User: Which surface of the target does this minibinder cover? The target is a YARHG domain-containing protein from a Gammaproteobacteria bacterium, possibly just one domain of it.

Target: MNIPISVSECEQIGRFHYLLASGHYNGDGQMTAVEKKEFFIDARHWFERAYVYGGSDFSRRYTKICEEHIAELNKKCRPAPALYAVQTNA

Starting binder: QKTALEEAIDVVRIIKSRLKALKDDDDEDAKAEKKQLRKDLRQIKRFIRSLAERGGGDVSEDILDFVRRVL

Backbone model:
């Protein structure tokens, strides 16, 4: 019978990916937006498991923070909507 | 004071320990966790290898041997 992964282990893995994605370890100039996004996705996964598995409020907050980073990076990885075509009076 | 390489190695140890603990567990949640752990391991191995190749002039032989074993 194998023991479920601990909250602490989940958070350690998540924290590492979060700090890697943030440029903490290797600086911002070495990663593309796609690479940062992948690392935030992995961080989010582990923080989400720590919250779901063990009820960690710390990890719930960081799950949301990772989601915000991912959403921001998705804008950089996709063409922006045609904002100049906003027709407030047209 | 830990370096990025030292922190990465610590996380690799956690991942390998969890993969070992899940070796006999084929439950759906365990299978998904193993898949994620293997993905994370590949990503961290690539990061460590990049550090060793680009700026690891003072990287110890033990760390280089660890990178070789993990790959």

Reply: It covers a mostly helical face, with aromatic residues such as Phe16 and Trp46, charged ones such as Asp42 and Arg49, and loops at the edges. The binder's first two helices lie across it. All structures and outcomes here reflect a computational prediction, not an experiment.

User: Round 1 changes binder Lys2 to Arg and Glu33 to Ala. Lys2 has no steady contact, while Glu33, in helix 2, lies against target Trp46 and forms a salt bridge with Arg49. What happens?

Reply: The pair gives a predicted gain and becomes the template, the best design so far, on which later substitutions are made. Arg2 only grazes target Tyr25. Ala33 settles against target Pro4 and Ile5, binder Leu22 reaches Pro4, and binder Asp29 takes over the salt bridge. A small side chain may let that loop approach, though this round cannot separate the substitutions.

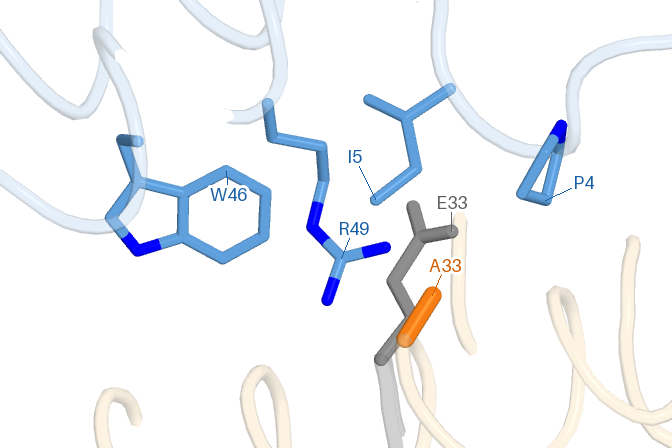
Binder Glu33 to Ala near target Pro4, Ile5, Trp46 and Arg49, with the old side chain gray, the new one orange and target residues blue. Dashes in these pictures mark polar contacts in a single prediction; the text goes by what most predictions agree on, which may be fewer bonds.

User: Round 2 tries Ala32 to Pro and Ala33 to Val. Ala32 brushes target Arg49, and Ala33 rests on Pro4 and Ile5.

Reply: The ranking holds level, so the template stays. Pro32 has no lasting contact, and Val33 meets target Ile3 instead. One nonpolar contact may be standing in for another.

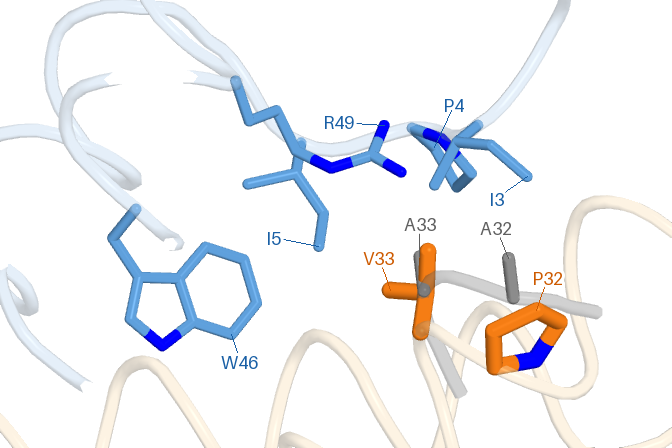
Binder Ala32 to Pro and Ala33 to Val, with target Ile3, Pro4, Ile5, Trp46 and Arg49.

User: Round 3 is Asp40 to Ser, in helix 2. The aspartate touches target His17, hydrogen-bonds to Trp46 and sits near Asp42.

Reply: This is predicted to boost binding, and Ser40 joins the template. Its hydroxyl hydrogen-bonds to both His17 and Trp46. The likely benefit is keeping a polar partner for those rings while removing a negative charge beside target Asp42.

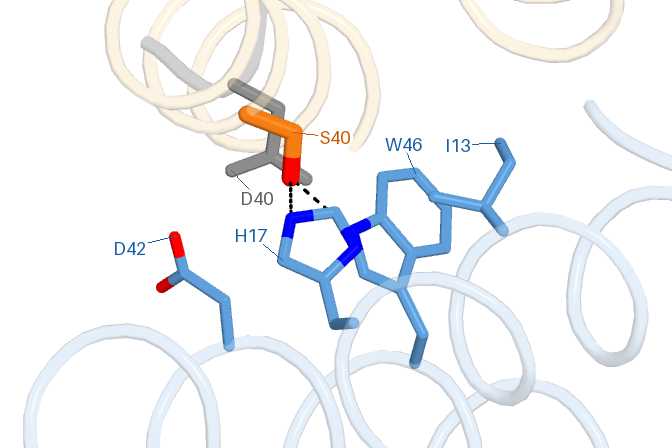
Binder Asp40 to Ser, with target Ile13, His17, Asp42 and Trp46.

User: Round 4 combines Ala4 to Gln, Ala8 to Glu and Leu22 to Met. These helix 1 residues touch target Tyr25, Phe16 and Pro4, respectively.

Reply: The result is a large predicted loss, and all are discarded. Each keeps its partner, with Gln4 adding target Leu20 and Met22 adding Ile5, but binder Ile15 loses target Ile13. A carboxylate against the Phe16 ring is a plausible cost, although no substitution is tested alone.

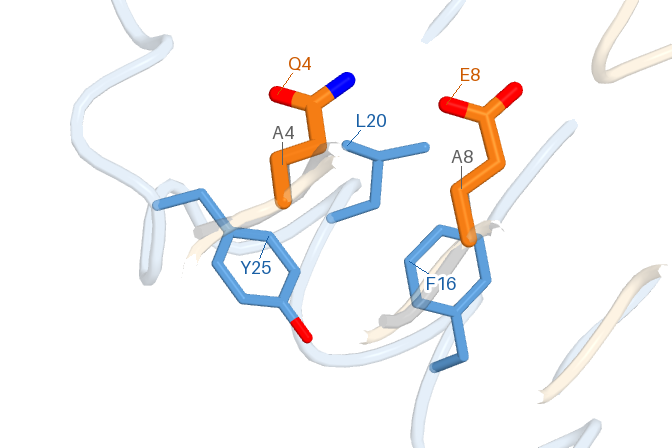
Binder Ala4 to Gln and Ala8 to Glu, with target Phe16, Leu20 and Tyr25.

User: What about round 5, Arg18 to Leu? This helix 1 arginine lies along target Ile5 and Glu9, forming a salt bridge with the latter.

Reply: It ranks about the same and is not adopted. Leu18 touches both residues without the charge pairing, which suggests that the salt bridge is dispensable.

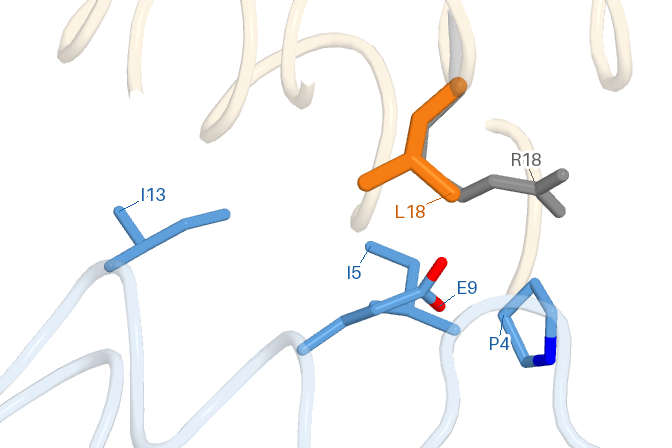
Binder Arg18 to Leu, with target Pro4, Ile5, Glu9 and Ile13.

User: Round 6 changes Thr3 to Ile, in the binder's opening loop, where threonine just skims target Tyr25.

Reply: The design ranks lower, so Thr3 remains. Ile3 makes no steady contact, and distant binder Gln43 loses its hydrogen bond to the target Glu38 backbone. The contacts offer no clear explanation.

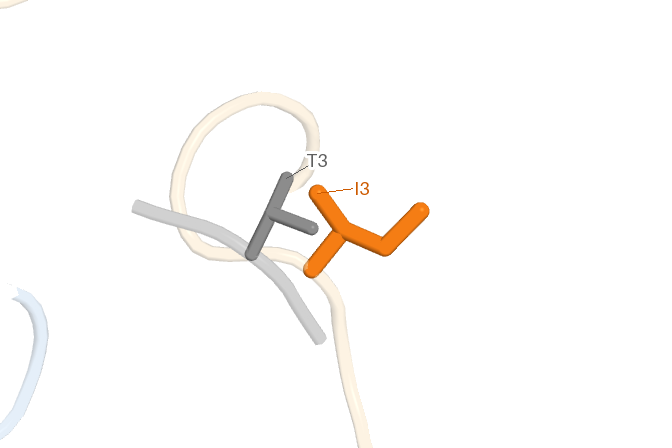
Binder Thr3 to Ile, with no target residue near enough to draw.

User: Round 7 takes Leu22 to Val. The leucine leans on target Pro4.

Reply: That is predicted to diminish binding, and Leu22 is kept. Valine still touches Pro4, but binder Asp29 loses Pro4 and Arg49. Shorter and branched next to the backbone, valine may support this helix end less well.

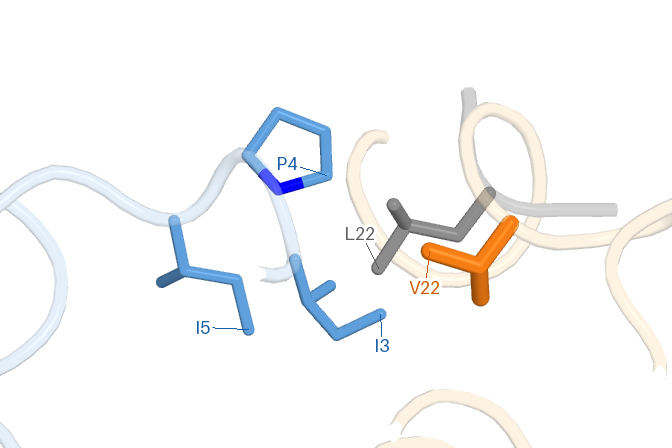
Binder Leu22 to Val, with target Ile3, Pro4 and Ile5.

User: In round 8, Ala33 to Glu restores the original residue where alanine contacts target Pro4 and Ile5. How does it fare?

Reply: It ranks far lower, and the template stands. Glu33 regains the salt bridge with target Arg49 but gives up the loop contacts, and binder Leu22 comes off Pro4. Since Arg2 is still present, this isolates position 33. A compact nonpolar residue seems to suit it much better than a long charged one.

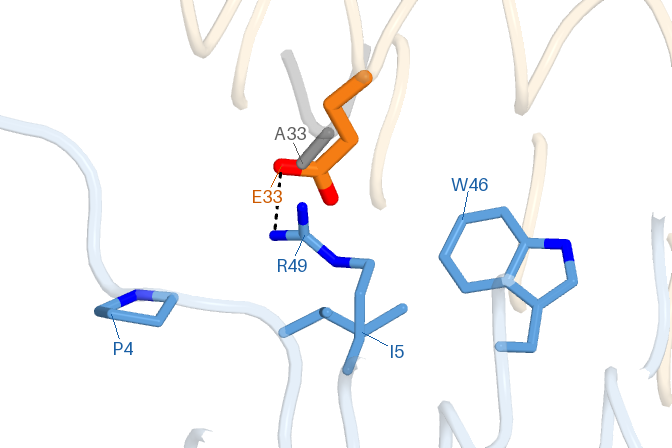
Binder Ala33 to Glu, with target Pro4, Ile5, Trp46 and Arg49.

User: Round 9 makes Glu7 to Asp, Ile14 to Leu and Arg18 to Leu, all in helix 1. Glu7 touches target Phe16 and Tyr25. Ile14 sits on Glu9, Gln12 and Ile13, and Arg18 on Ile5 and Glu9.

Reply: Together they bring a predicted gain and form the new template. Asp7 keeps its partners and adds a hydrogen bond to Tyr25, Leu14 occupies the same patch as before, and Leu18 contacts Ile5. Helix 1 may fit more snugly. Leu18 alone makes no difference in round 5, so the benefit probably involves the others or the combination.

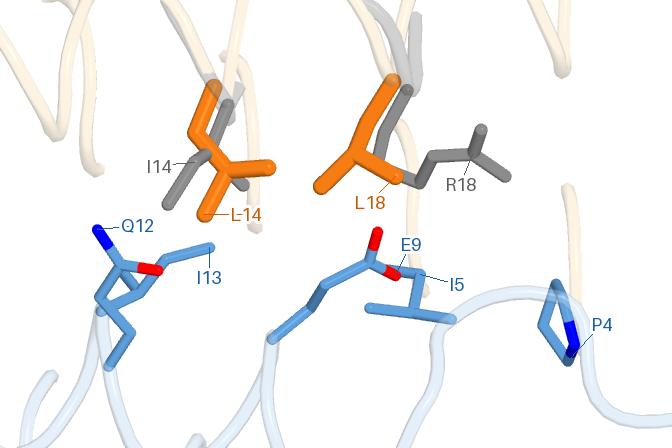
Binder Ile14 to Leu and Arg18 to Leu, with target Pro4, Ile5, Glu9, Gln12 and Ile13.

User: Round 10 pairs Asp7 to Glu with Gln43 to Ala. Asp7 hydrogen-bonds to target Tyr25. Gln43, in helix 2, touches Phe39 and hydrogen-bonds to Asp42 and the Glu38 backbone.

Reply: There is no predicted change, and neither is kept. Glu7 still touches Phe16 and Tyr25, and Ala43 touches Phe39, but those hydrogen bonds disappear. They may matter little, or new ones to the target backbone at Asn26 and His45 may compensate.

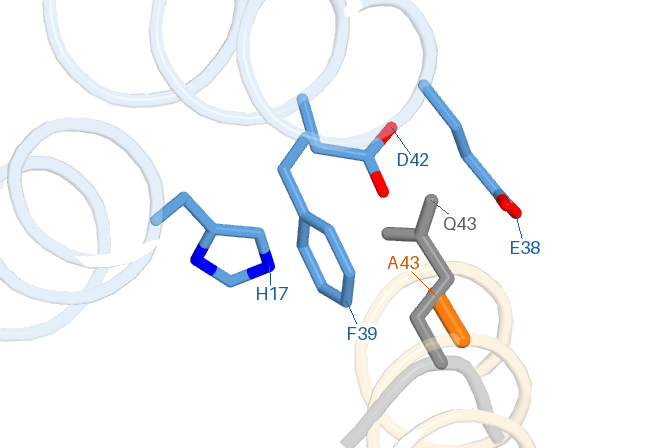
Binder Gln43 to Ala, with target His17, Glu38, Phe39 and Asp42.

User: Round 11 has Arg2 to Glu, Leu14 to Met and Arg46 to Ser. The arginines lightly touch target Tyr25 and Glu38, respectively, and Leu14 covers Glu9, Gln12 and Ile13.

Reply: A predicted loss follows, leaving the template as it is. Glu2 and Ser46 have no steady partners, while Met14 keeps leucine's. Methionine's flexibility could be costly, as could making the binder more negative near an acidic surface, but these effects cannot be separated.

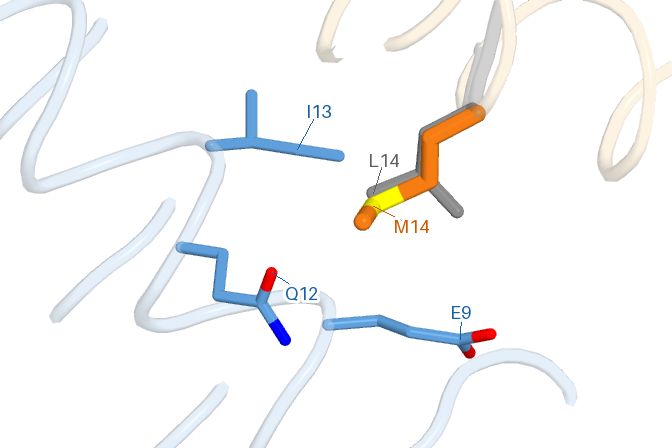
Binder Leu14 to Met, with target Glu9, Gln12 and Ile13.

User: Round 12 is Leu19 to Ile, at a helix 1 position with no regular target contact.

Reply: The design ranks much as before, so Leu19 stays. Isoleucine also remains off the interface, where a similar side chain probably matters little.

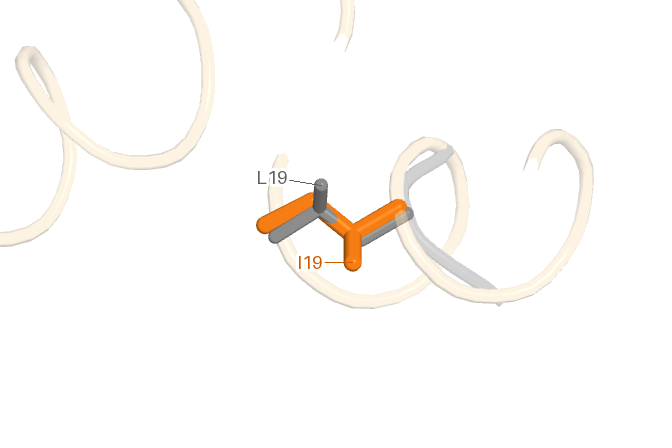
Binder Leu19 to Ile, with no target residue within drawing range.

User: And round 13, Ala8 to Gly? The alanine's methyl group rests on target Phe16.

Reply: The predicted effect is neutral, and the template keeps Ala8. Glycine hardly reaches the ring, so the methyl contact appears to contribute little.

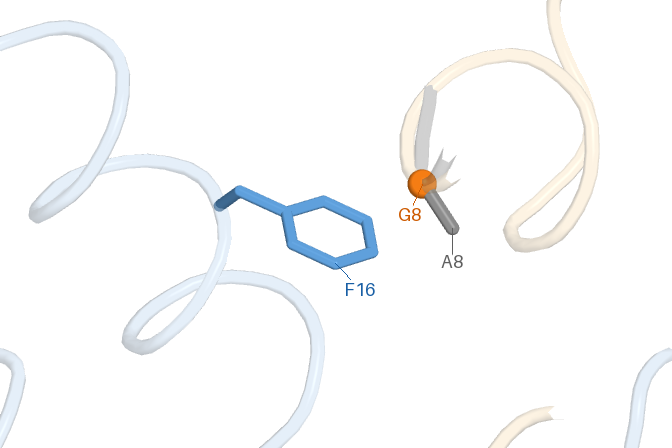
Binder Ala8 to Gly, with target Phe16.

User: Round 14 tries Gln43 to His, replacing the residue that contacts target Glu38, Phe39 and Asp42.

Reply: The two tie, and Gln43 remains. Histidine keeps the Phe39 contact and the hydrogen bond to Asp42, but not the one to the Glu38 backbone. As in round 10, the position looks tolerant.

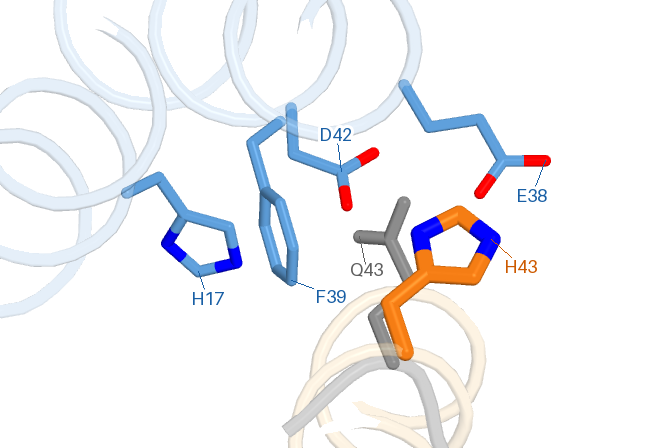
Binder Gln43 to His, with target His17, Glu38, Phe39 and Asp42.

User: Round 15 changes Val59 to Lys, in a binder loop with no steady target contact.

Reply: The ranking is essentially unchanged, as is the template. Lysine finds no partner either, so its charge is probably too remote to matter.

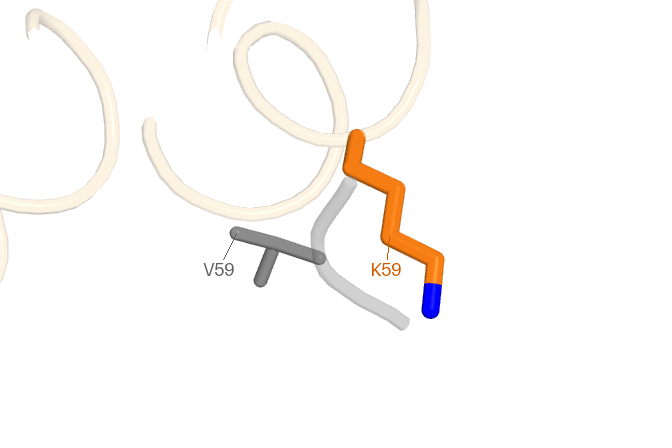
Binder Val59 to Lys, with no target residue close enough to show.

User: Round 16 brings Ala8 to Pro and Leu14 to Phe. Ala8 touches target Phe16, and Leu14 touches Glu9, Gln12 and Ile13.

Reply: This is predicted to diminish binding sharply, and both are dropped. Pro8 still meets Phe16, but Phe14 loses Gln12. Binder Ala4 loses Tyr25, and Asp7 loses Phe16 and its hydrogen bond to Tyr25. Proline may distort helix 1, or the bulky ring may displace it.

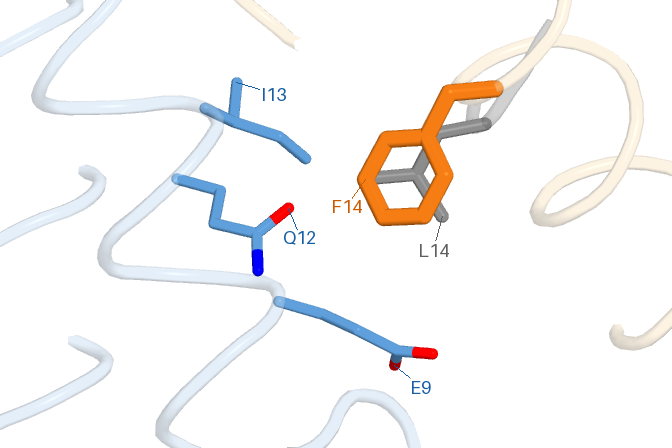
Binder Leu14 to Phe, with target Glu9, Gln12 and Ile13.

User: Round 17 is Ala32 to Glu, in helix 2, where alanine makes only glancing contact with target Arg49.

Reply: It ranks level with the template, which is retained. Glu32 also just brushes Arg49 and forms no salt bridge. A nearby opposite charge is apparently not enough.

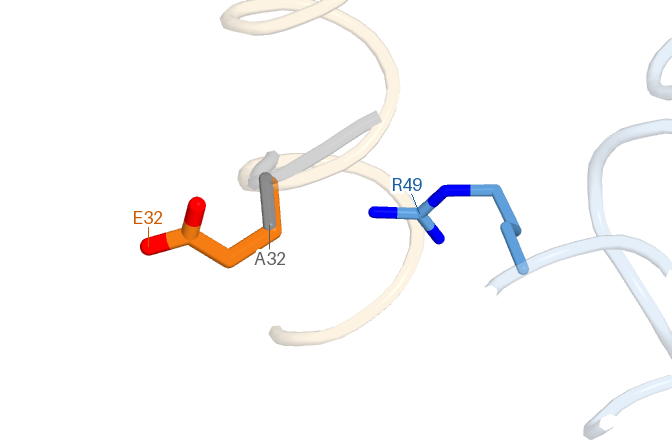
Binder Ala32 to Glu, with target Arg49.

User: Round 18 changes Asp29 to Asn. This helix 2 aspartate touches target Pro4, hydrogen-bonds to Tyr53 and pairs with Arg49.

Reply: Predicted binding is about the same, so Asp29 stays. Asparagine keeps Pro4 and trades the other interactions for a hydrogen bond to the target Asn2 backbone. The salt bridge seems replaceable, so its disappearance is unlikely to explain rounds 4 and 7 by itself.

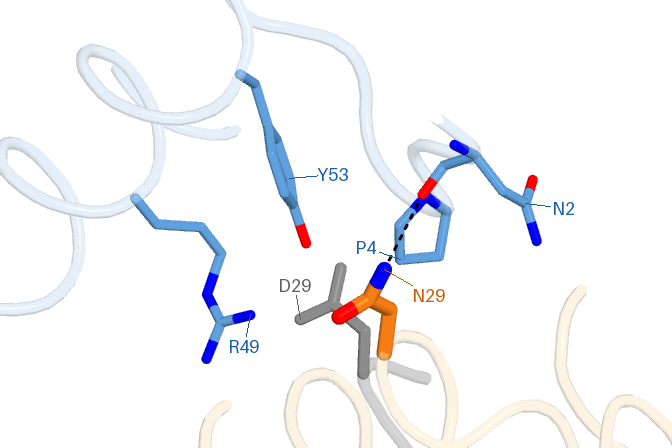
Binder Asp29 to Asn, with target Asn2, Pro4, Arg49 and Tyr53.

User: Round 19 combines Ile15 to Met, Ala32 to Glu and Gln43 to His. Ile15 touches target Ile13, Ala32 grazes Arg49, and Gln43 contacts Glu38, Phe39 and Asp42.

Reply: No predicted gain or loss emerges, and none is carried forward. Met15 stays on Ile13, Glu32 remains marginal, and His43 touches the same residues as glutamine. Each seems to do roughly its predecessor's job.

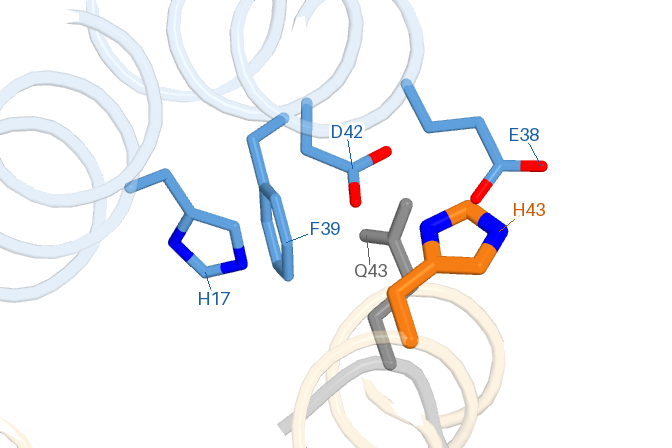
Binder Gln43 to His, with target His17, Glu38, Phe39 and Asp42.

User: Which design comes out best overall?

Reply: The template from round 9, which ranks far higher than the start and has a confidently predicted interface. It carries Lys2 to Arg, Glu7 to Asp, Ile14 to Leu, Arg18 to Leu, Glu33 to Ala and Asp40 to Ser.

Final binder: QRTALEDAIDVVRLIKSLLKALKDDDDEDAKAAKKQLRKSLRQIKRFIRSLAERGGGDVSEDILDFVRRVL

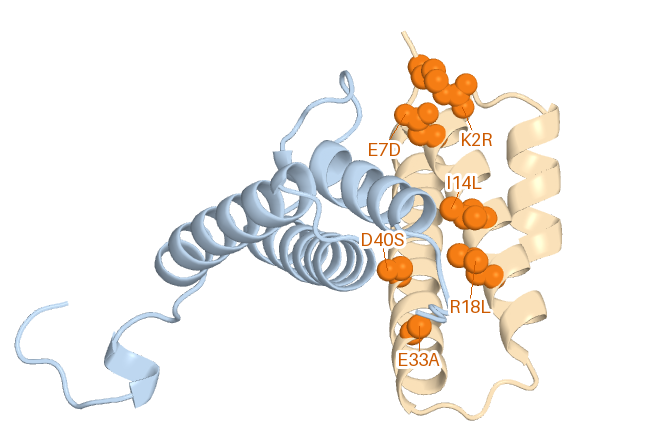
The whole final complex, with the target pale blue, the binder pale orange and side chains that differ from the start as orange spheres.

User: So what does this target want from a binder?

Reply: The predictions favor nonpolar cover for the target's Pro4 and Ile5 loop, supplied by binder Leu18, Leu22 and a small residue at 33. At binder position 40 they favor a small, neutral hydrogen-bonding side chain that reaches target His17 and Trp46 without opposing Asp42.

Along helix 1, the preferred design has Leu14 against target Glu9, Gln12 and Ile13, small residues at 4 and 8, and Asp7 beside target Tyr25, though their separate contributions are uncertain. Binder Val11, Leu37, Ile44 and Phe47 cover target Ile13, Phe16, Leu20 and Trp46 between them, while Gln36 and Lys39 engage Asp42. None of those is varied here. Binder positions 19, 29, 32, 43 and 59 tolerate the substitutions tried.

The predictions argue against glutamate at binder position 33, aspartate at 40, valine at 22 and isoleucine at 3. Glutamate or proline at 8 and methionine or phenylalanine at 14 are suspect, but appear only in combinations. Overall, the predictions favor close nonpolar fit and the removal of a like-charge clash over any particular salt bridge.